# Designing a nanobody against a bacterial cyclic nucleotide-binding domain

The target is a bacterial cyclic nucleotide-binding domain-containing protein: MNFIWSNIFRDKKDAEDNTLELLRKVPIFAELKKRELSEFQRISHSRSYEKSETIFWEGEPGVGMYIIQSGRVQITQKCDEHSTGNILAELKNGDFFGELALLDDSPRSACAIAAEPTKVIGIFRPDLLSLFDRKPHLAISVLFKLADMIGNRLKATNQELKKLQEKLNTGKTS

The starting nanobody, numbered sequentially along its chain: QVQLVESGGGLVQAEGSLRLSCLVSGDVSSLYNMGWYRQAPGKQREFVARIYYGGRKDYADSVRGRFTISKDNSKKTLYLQMGSLQPEDTAVYYCRLGEFGDYWGQGTQVTVSS

Structure prediction before any mutation:
């Protein structure tokens, strides 16, 4: 193997790869080629949040999606100015949230709150749509993975619903 | 590109008032999440106030009731109305813009004399 090529790839890899490797860990991007991931990197933006900072509130317009580069994010409902509300999920490095912005611009269904100092990569909805319009094969790949994820979340939700129904039936037959 | 320019800082007596402005220039379709931060000499930068896209406001405990954040989307300007100023409020005040992206102004000095 060419040693010069190895060194060039390593240096360029280190500068690019933190963002590209983060993007590849996101399931909807996992099967994309490096060129395709670079398109997402070019439209991505970094933002830092302090502990207890609200990233977005339930009911706000969904303007894009986020990928956690470092830190921890709690997804909650019925949050208010000083209350986290009911925690639905806790997300960490490599996880993503706000992804429903890929589908439409409907209001946020939950709050997202930084549980510790957190750095994210954000992708704005119009930039996603413009990229998908320019690269429809890319869009098909991403949207198919998103549909697979939604299906898996639906299955998990159905399992939890079954568990709650069993608990309620046990309580009601007494 | 997006640029933020703060203005309205200066020297003021204790218990006085100031209004800071942050003019946003560049291609911004809307004033999304914006905030004010400050840094006193020898201290870490600290949060002051934040206004969310939907209009919700958040304040540091040290300024709650004395400071008011607001925005004017037509002028692309963020404001911080500061009342009942104390020497402890002396700092460089920075404007911050972004839900996507992280843009900071160069800061404006506020000095409160006793």
């Amino acid at each position: 193997m060419n040693f010069i090529w190895s060194n060039i790839f390593r240096d360029k890899k280190d500068a690019e790869d933190n963002t590209l490797e983060l993007l590849r860990k996101v399931p909807i991007f996992a099967e994309l080629k490096k060129r395709e991931l670079s398109e997402f990197q070019r439209i991505s933006h970094s933002r830092s949040y302090e502990k207890s900072e609200t990233i977005f509130w339930e009911g706000e317009p969904g303007v894009g999606m986020y990928i956690i580069q470092s830190g921890r994010v709690q997804i909650t409902q019925k949050c208010d100015e000083h209350s986290t509300g009911n925690i639905l999920a806790e997300l960490k490095n490599g996880d993503f949230f706000g992804e429903l912005a890929l589908l439409d611009d409907s209001p946020r269904s939950a709050c997202a709150i930084a549980a510790e100092p957190t750095k994210v990569i954000g992708i704005f909805r119009p930039d996603l749509l413009s990229l998908f319009d320019r690269k429809p094969h890319l869009a098909i790949s991403v949207l198919f993975k998103l549909a697979d994820m939604i299906g898996n979340r639906l299955k998990a939700t159905n399992q939890e619903l079954k568990k709650l129904q069993e608990k309620l039936n046990t309580g009601k037959t007494s | 590109q997006v640029q933020l320019v703060e203005s309205g800082g200066g020297l003021v007596q204790a218990e006085g008032s100031l209004r800071l402005s942050c003019l946003v220039s560049g291609d911004v379709s809307s004033l999304y999440n914006m905030g004010w931060y400050r840094q006193a000499p020898g201290k870490q930068r600290e949060f002051v106030a934040r206004i969310y896209y939907g209009g919700r406001k958040d304040y540091a405990d040290s300024v709650r009731g004395r400071f008011t954040i607001s925005k004017d989307n037509s002028k692309k300007t963020l404001y911080l109305q500061m009342g009942s100023l104390q020497p402890e409020d002396t700092a460089v005040y920075y404007c911050r813009l972004g839900e996507f992206g992280d843009y900071w102004g160069q800061g404006t000095q506020v000095t409160v004399s006793s």

All structures and binding outcomes here are computer predictions, not measurements.

## CDR3 and the strand around target R47

What does D102S do to the starting design? Binder D102, in CDR3, lies against target R47 and forms a salt bridge with it. The variant ranks worse, so the start remains the incumbent, the best design so far. No reliable binding geometry emerges, probably because neutral serine cannot keep the charge pairing.

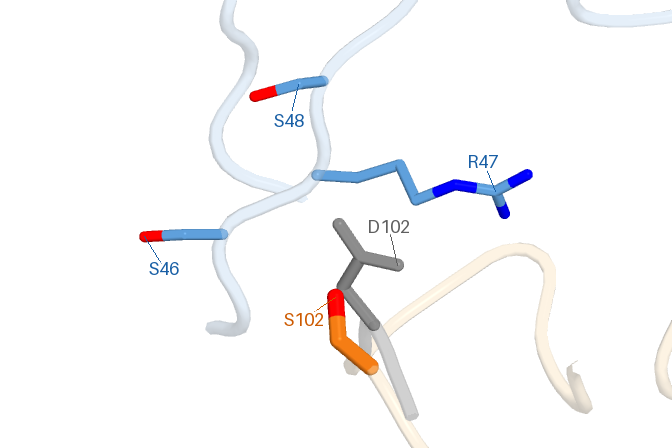
D102S near target S46, R47 and S48, with the old side chain gray, the new one orange and target residues blue. In every panel, a dashed line is a polar contact in that particular model; only those that persist from model to model count as bonds in the text.

How does G54L/G101R/D102P fare? Binder G54 in CDR2 grazes target E60, G101 brushes target H45, S46 and R47, and D102 holds the salt bridge. This step is predicted to be deleterious, and the nanobody's placement becomes uncertain. Exchanging an acid for a base near target R47 may be unfavorable, though no mutation is tested alone.

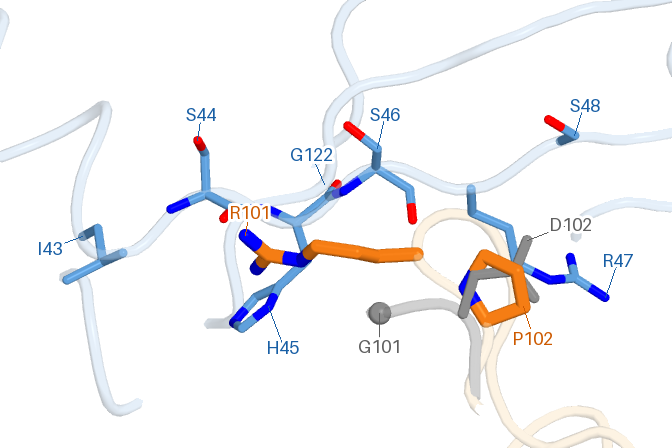
G101R/D102P laid onto the earlier design's pose, near target H45, S46 and R47.

What happens with R96L/G98D/G101A, all in CDR3? Binder R96 rests against target R47 despite their shared charge and hydrogen-bonds to the backbone of target S48. The G98 backbone bonds to target R47, while G101 makes only light contact. The variant is expected to be a much weaker binder, with no dependable pose. Losing the arginine's bond or the glycines' flexibility could each contribute.

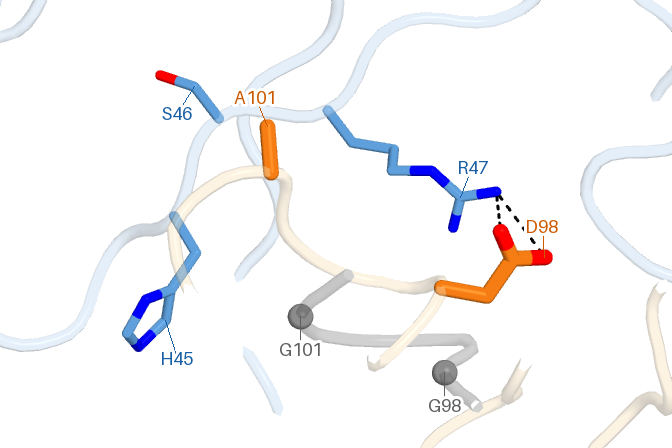
G98D/G101A beside target H45, S46 and R47.

## CDR2, CDR3 and the loop from target E53 to E60

What is the effect of R50K/Y59F/G101H? In CDR2, R50 forms a salt bridge with target E53 but sits near the positive target R47, and Y59 has no lasting contact. G101 only skims the target. The combination ranks better and becomes the incumbent.

Binder K50 keeps both the bridge and the nearby like charge, F59 still has no steady partner, and H101 settles against target F124. Framework residues Y37 and F47 now engage target E53, while binder E99 gains a backbone bond to target R47 and loses its salt bridge to target R108. The added aromatic contact and the closer fit around E53 may both help, but the credit cannot be divided.

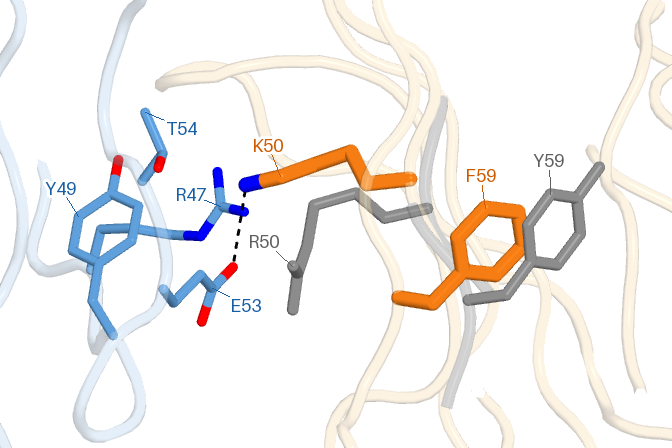
R50K/Y59F with target R47, Y49, E53 and T54.

Where does Y52W/R96H/G98N leave the design? Binder Y52, in CDR2, covers target T54 and W57 and hydrogen-bonds to the T54 backbone. Binder R96 and G98 both meet target R47. The step is predicted to be severely damaging, and the complex is poorly defined. Tryptophan may be too bulky here, although the CDR3 mutations could equally be responsible.

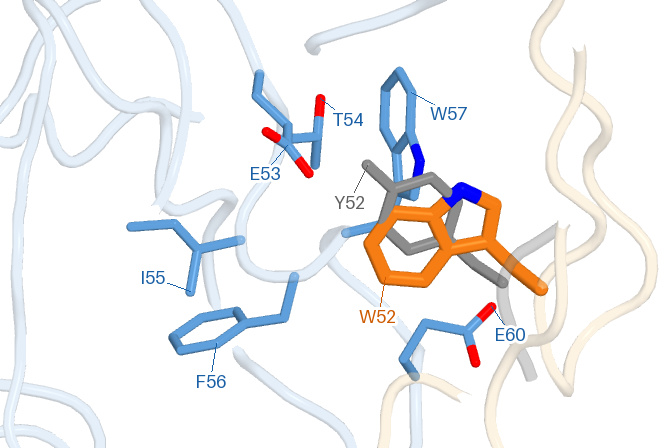
Y52W beside target T54, W57 and E60.

How do the CDR2 mutations G54N/K57Y compare with the incumbent? Binder G54 now bonds through its backbone to target E60, and K57 just reaches target E81. The pair ranks far worse and yields no trustworthy pose. The turn may need glycine's freedom, or the lysine's charge may suit these acidic surroundings.

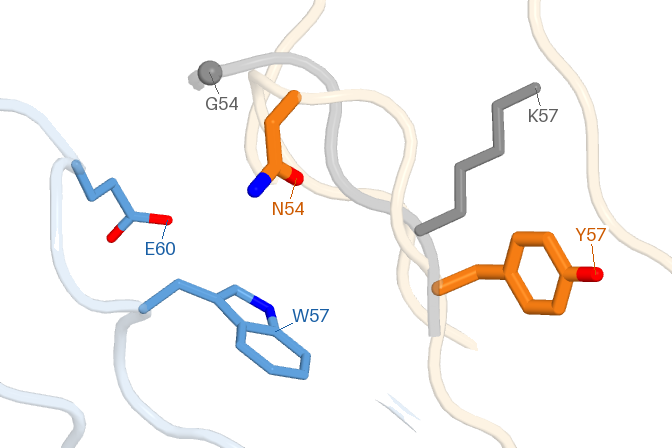
G54N/K57Y near target W57 and E60.

What about R56Y alone? Binder R56, in CDR2, lies along the ring of target W57. The mutation is expected to give a weaker binder, and the model cannot place it with confidence. A flexible, positive side chain plausibly suits a tryptophan flanked by acidic residues better than a rigid, neutral ring does.

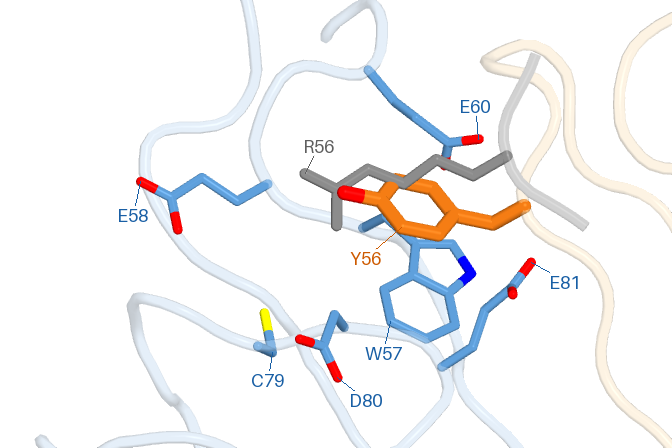
R56Y with target W57, E58, E60 and C79.

## The surfaces around target R47 and W57

What does R96L do by itself? Binder R96 leans on target R47, placing positive charges close together. Its replacement is predicted to be strongly deleterious, leaving no well-defined pose. Any relief from repulsion seems outweighed by losing arginine's reach and hydrogen bonding, as seen with target S48 in the starting design.

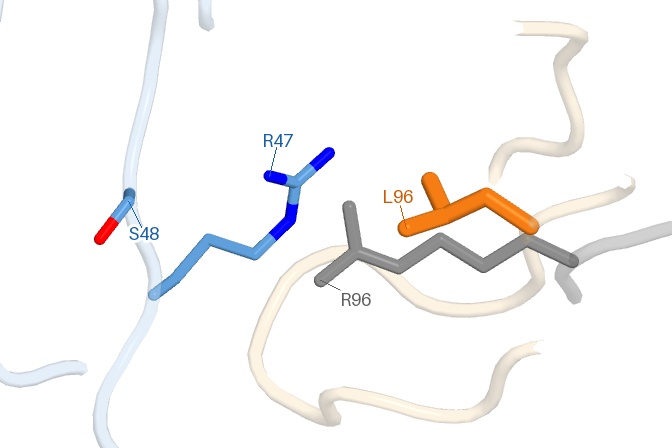
R96L next to target R47 and S48.

How does R56S/R96Q turn out? These binder arginines contact target W57 and R47, respectively. The variant ranks far below the incumbent, and its position on the target is unresolved. Both replacements are polar but shorter and uncharged, suggesting that polarity alone is not enough at one or both sites.

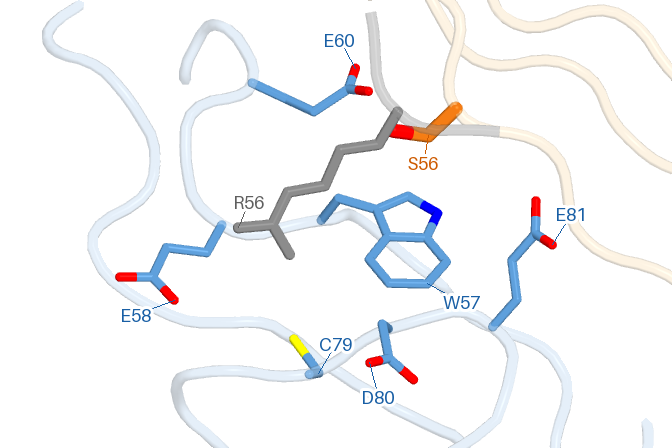
R56S near target W57, E58 and E60.

What follows from D58S? Binder D58, in CDR2, sits against target W57. This mutation is predicted to be beneficial and is carried forward in the new incumbent.

Binder S58 touches target T54 and W57 only lightly. Elsewhere, the binder's K57 backbone bonds to target E81, H101 meets target H45, and D102 rests against target R47. Removing a negative charge beside an acidic loop may let the nanobody seat more comfortably.

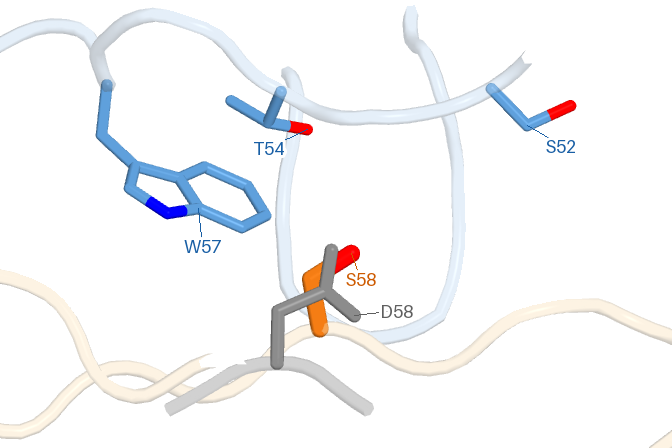
D58S with target S52, T54 and W57.

How does the incumbent respond to Y52K/R56Y/R96Y? Binder Y52 contacts target T54 and W57, and R56 also meets that tryptophan. R96 adjoins target R47 and bonds to both the backbone and side chain of target S48. A much weaker binder is expected, and no clear pose is found. Positions 56 and 96 have each proved sensitive alone, so the lysine's share is unknown.

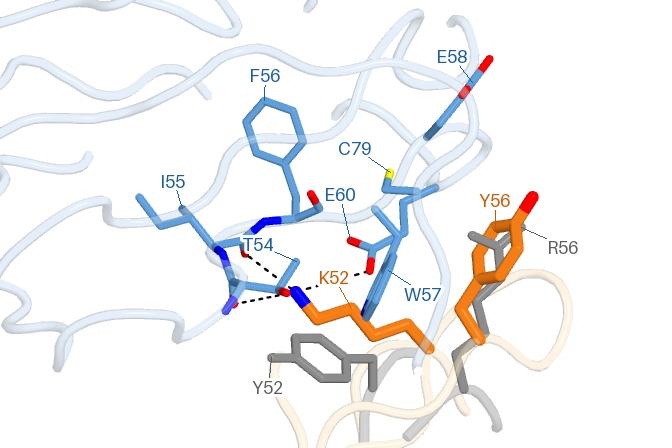
Y52K/R56Y beside target T54, W57 and E60.

What comes of R56M/R96E/F100S? Besides the arginines facing target W57 and R47, this step changes CDR3's F100, which nestles among target H45, G64, Y66, G122, I123 and F124. It is predicted to be very damaging, with the docking left uncertain. Glutamate might pair with target R47 in principle, but any such gain fails to offset losing the arginines and a large hydrophobic ring.

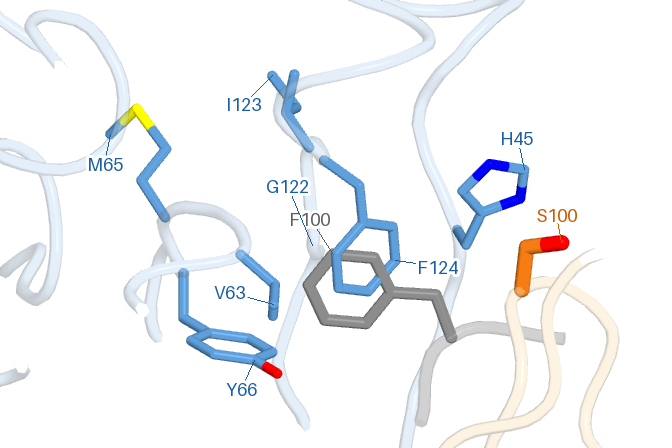
F100S among target H45, V63, Y66 and F124.

What is the result of S58R/H101N/D102S? Binder S58 skims target T54 and W57, H101 lies against target H45 and F124, and D102 pairs with target R47. The variant ranks far worse and has no convincing pose. D102S was already unfavorable alone, and arginine may add crowding at position 58.

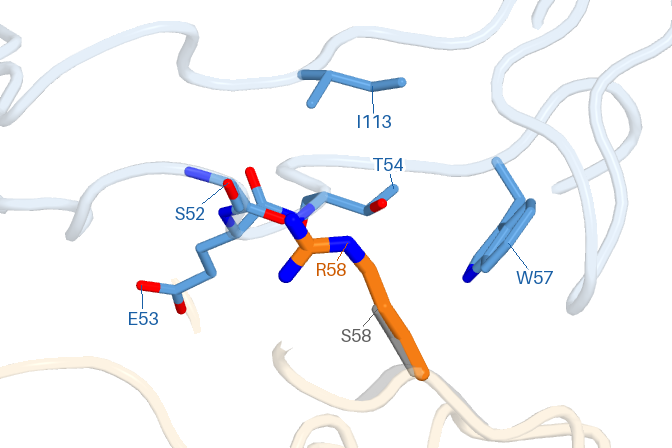
S58R laid onto the earlier design's pose, near target E53, T54 and W57.

## The patches at target W57 and F124

What does Y52I change? Binder Y52 offers target T54 and W57 a contact surface, along with a hydrogen bond to the T54 backbone. The mutation is predicted to be highly deleterious, and the binding mode becomes unclear. Isoleucine is branched and has no side-chain hydrogen bonding, which may fit this partly polar site poorly.

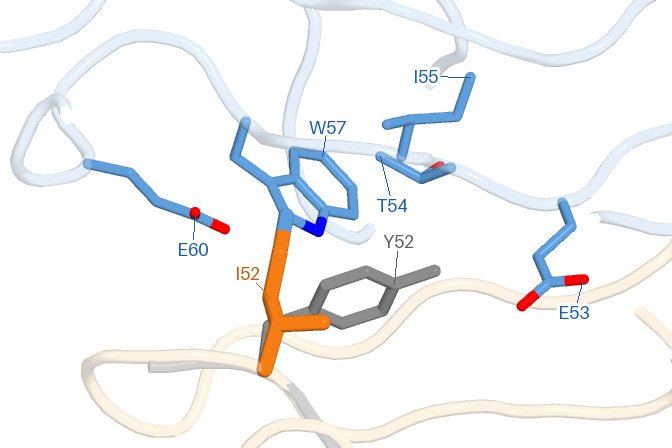
Y52I near target T54, W57 and E60.

And how does Y52N/F100I do? The binder's tyrosine again starts against target T54 and W57, and its phenylalanine in the patch that includes target H45, Y66 and F124. Together the mutations are expected to make a stronger binder, which becomes the incumbent.

Binder N52 touches target W57 and hydrogen-bonds to target E60. I100 fits against target V63, F124 and P126, with a backbone bond to target R47. Binder K50 now reaches target W57 and the T54 backbone, and framework F47 meets target S52. The binder's K57 loses its bond to target E81, but K50 and R96 are no longer close to the charge of target R47. A shifted fit with less repulsion may explain the gain, though neither mutation is isolated.

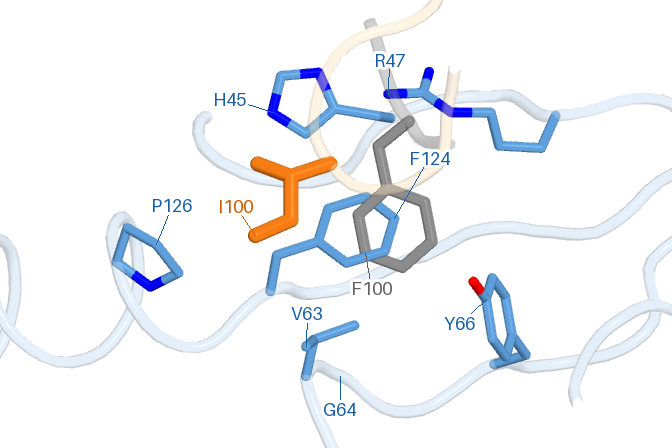
F100I with target R47, V63, F124 and P126.

Does N33Q make a difference? Binder N33, in CDR1, is in faint contact with target I55, W57 and E60. The mutation is predicted to be neutral and is not kept. The longer Q33 lies against target W57 and hydrogen-bonds to target E60 and the I55 backbone. These bonds may merely repay the cost of stripping water from polar groups.

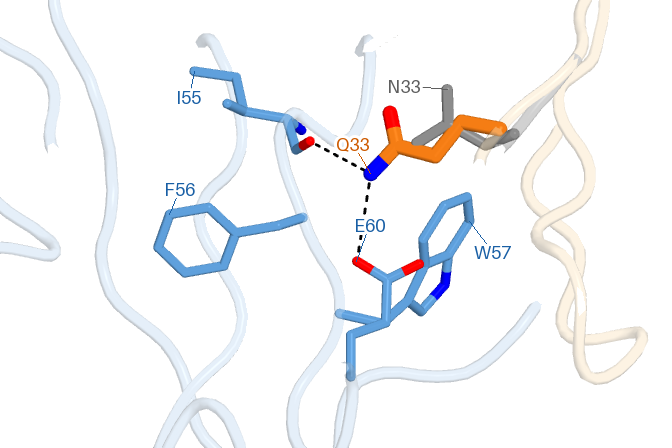
N33Q beside target I55, W57 and E60.

What does H101N do alone? In the incumbent, binder H101 only grazes target R47. The variant ranks far worse. N101 contacts target F124, and its backbone and that of binder G98 bond to target R47, while I100 loses its own bond there. Binder K50 and R96 again approach that arginine's charge. Renewed repulsion may contribute, but the contacts do not fully explain so large a drop.

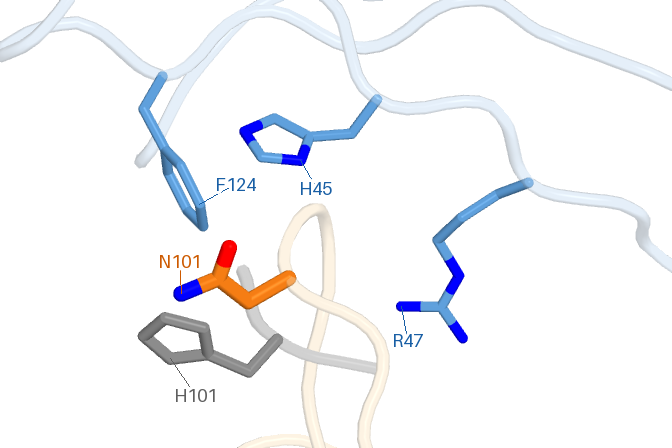
H101N near target H45, R47 and F124.

How does Y53G/S58F compare? In CDR2, Y53 rests on target E60 and P61, and S58 now hydrogen-bonds to target T54. The pair is predicted to be severely damaging, with no reliable placement. Glycine gives up a ring against proline, and phenylalanine puts bulk where a small hydroxyl was bonding, so either could be the cause.

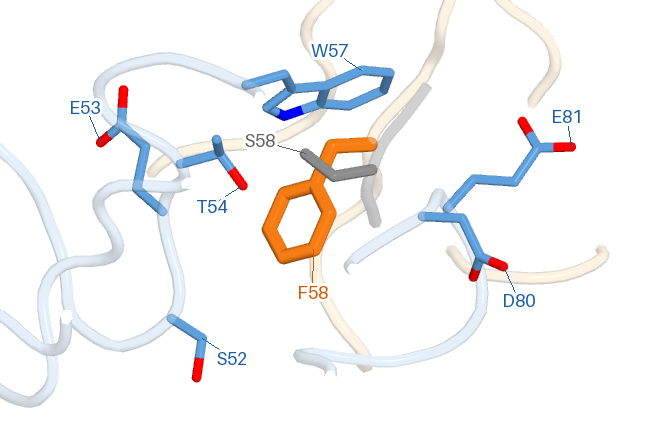
S58F near target T54, W57 and E81.

## The whole interface

The best design carries R50K/Y52N/D58S/Y59F/F100I/G101H, ranks far better than the start and has a confidently predicted interface: QVQLVESGGGLVQAEGSLRLSCLVSGDVSSLYNMGWYRQAPGKQREFVAKINYGGRKSFADSVRGRFTISKDNSKKTLYLQMGSLQPEDTAVYYCRLGEIHDYWGQGTQVTVSS

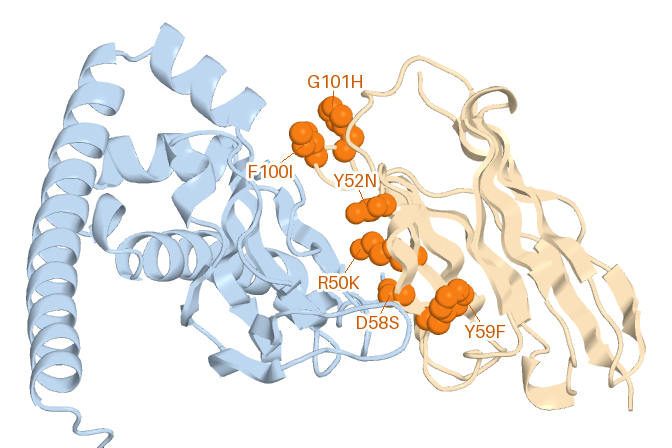
The final complex, with the target pale blue, the binder pale orange and side chains that differ from the start as orange spheres.

Along the target's R47 strand, the predictions favor arginine at binder position 96, which finally bonds to the target S48 backbone and forms a salt bridge with target E53. They prefer aspartate to serine at 102 and histidine to asparagine at 101. Binder E99 bonds to target R47 and Y66, and a hydrophobic side chain at 100, isoleucine in the best design, covers target V63, F124 and P126.

Across the target's acidic loop, they favor a positive residue at binder position 50 for target E53, arginine at 56 against target W57, and a hydrogen-bonding side chain at 52. Small, neutral S58 bonds to target T54, and Y53 covers target P61. The framework contributes too, with Y37 and F47 at target E53 and R45 pairing with target E50.

The predictions argue against replacing binder R96 or R56 and against isoleucine at 52. Less certainly, since these come only from combined mutations, they discourage bulk at 58 and replacing the glycines at 54 and 98. They also show that extra hydrogen bonds alone need not improve a design's rank.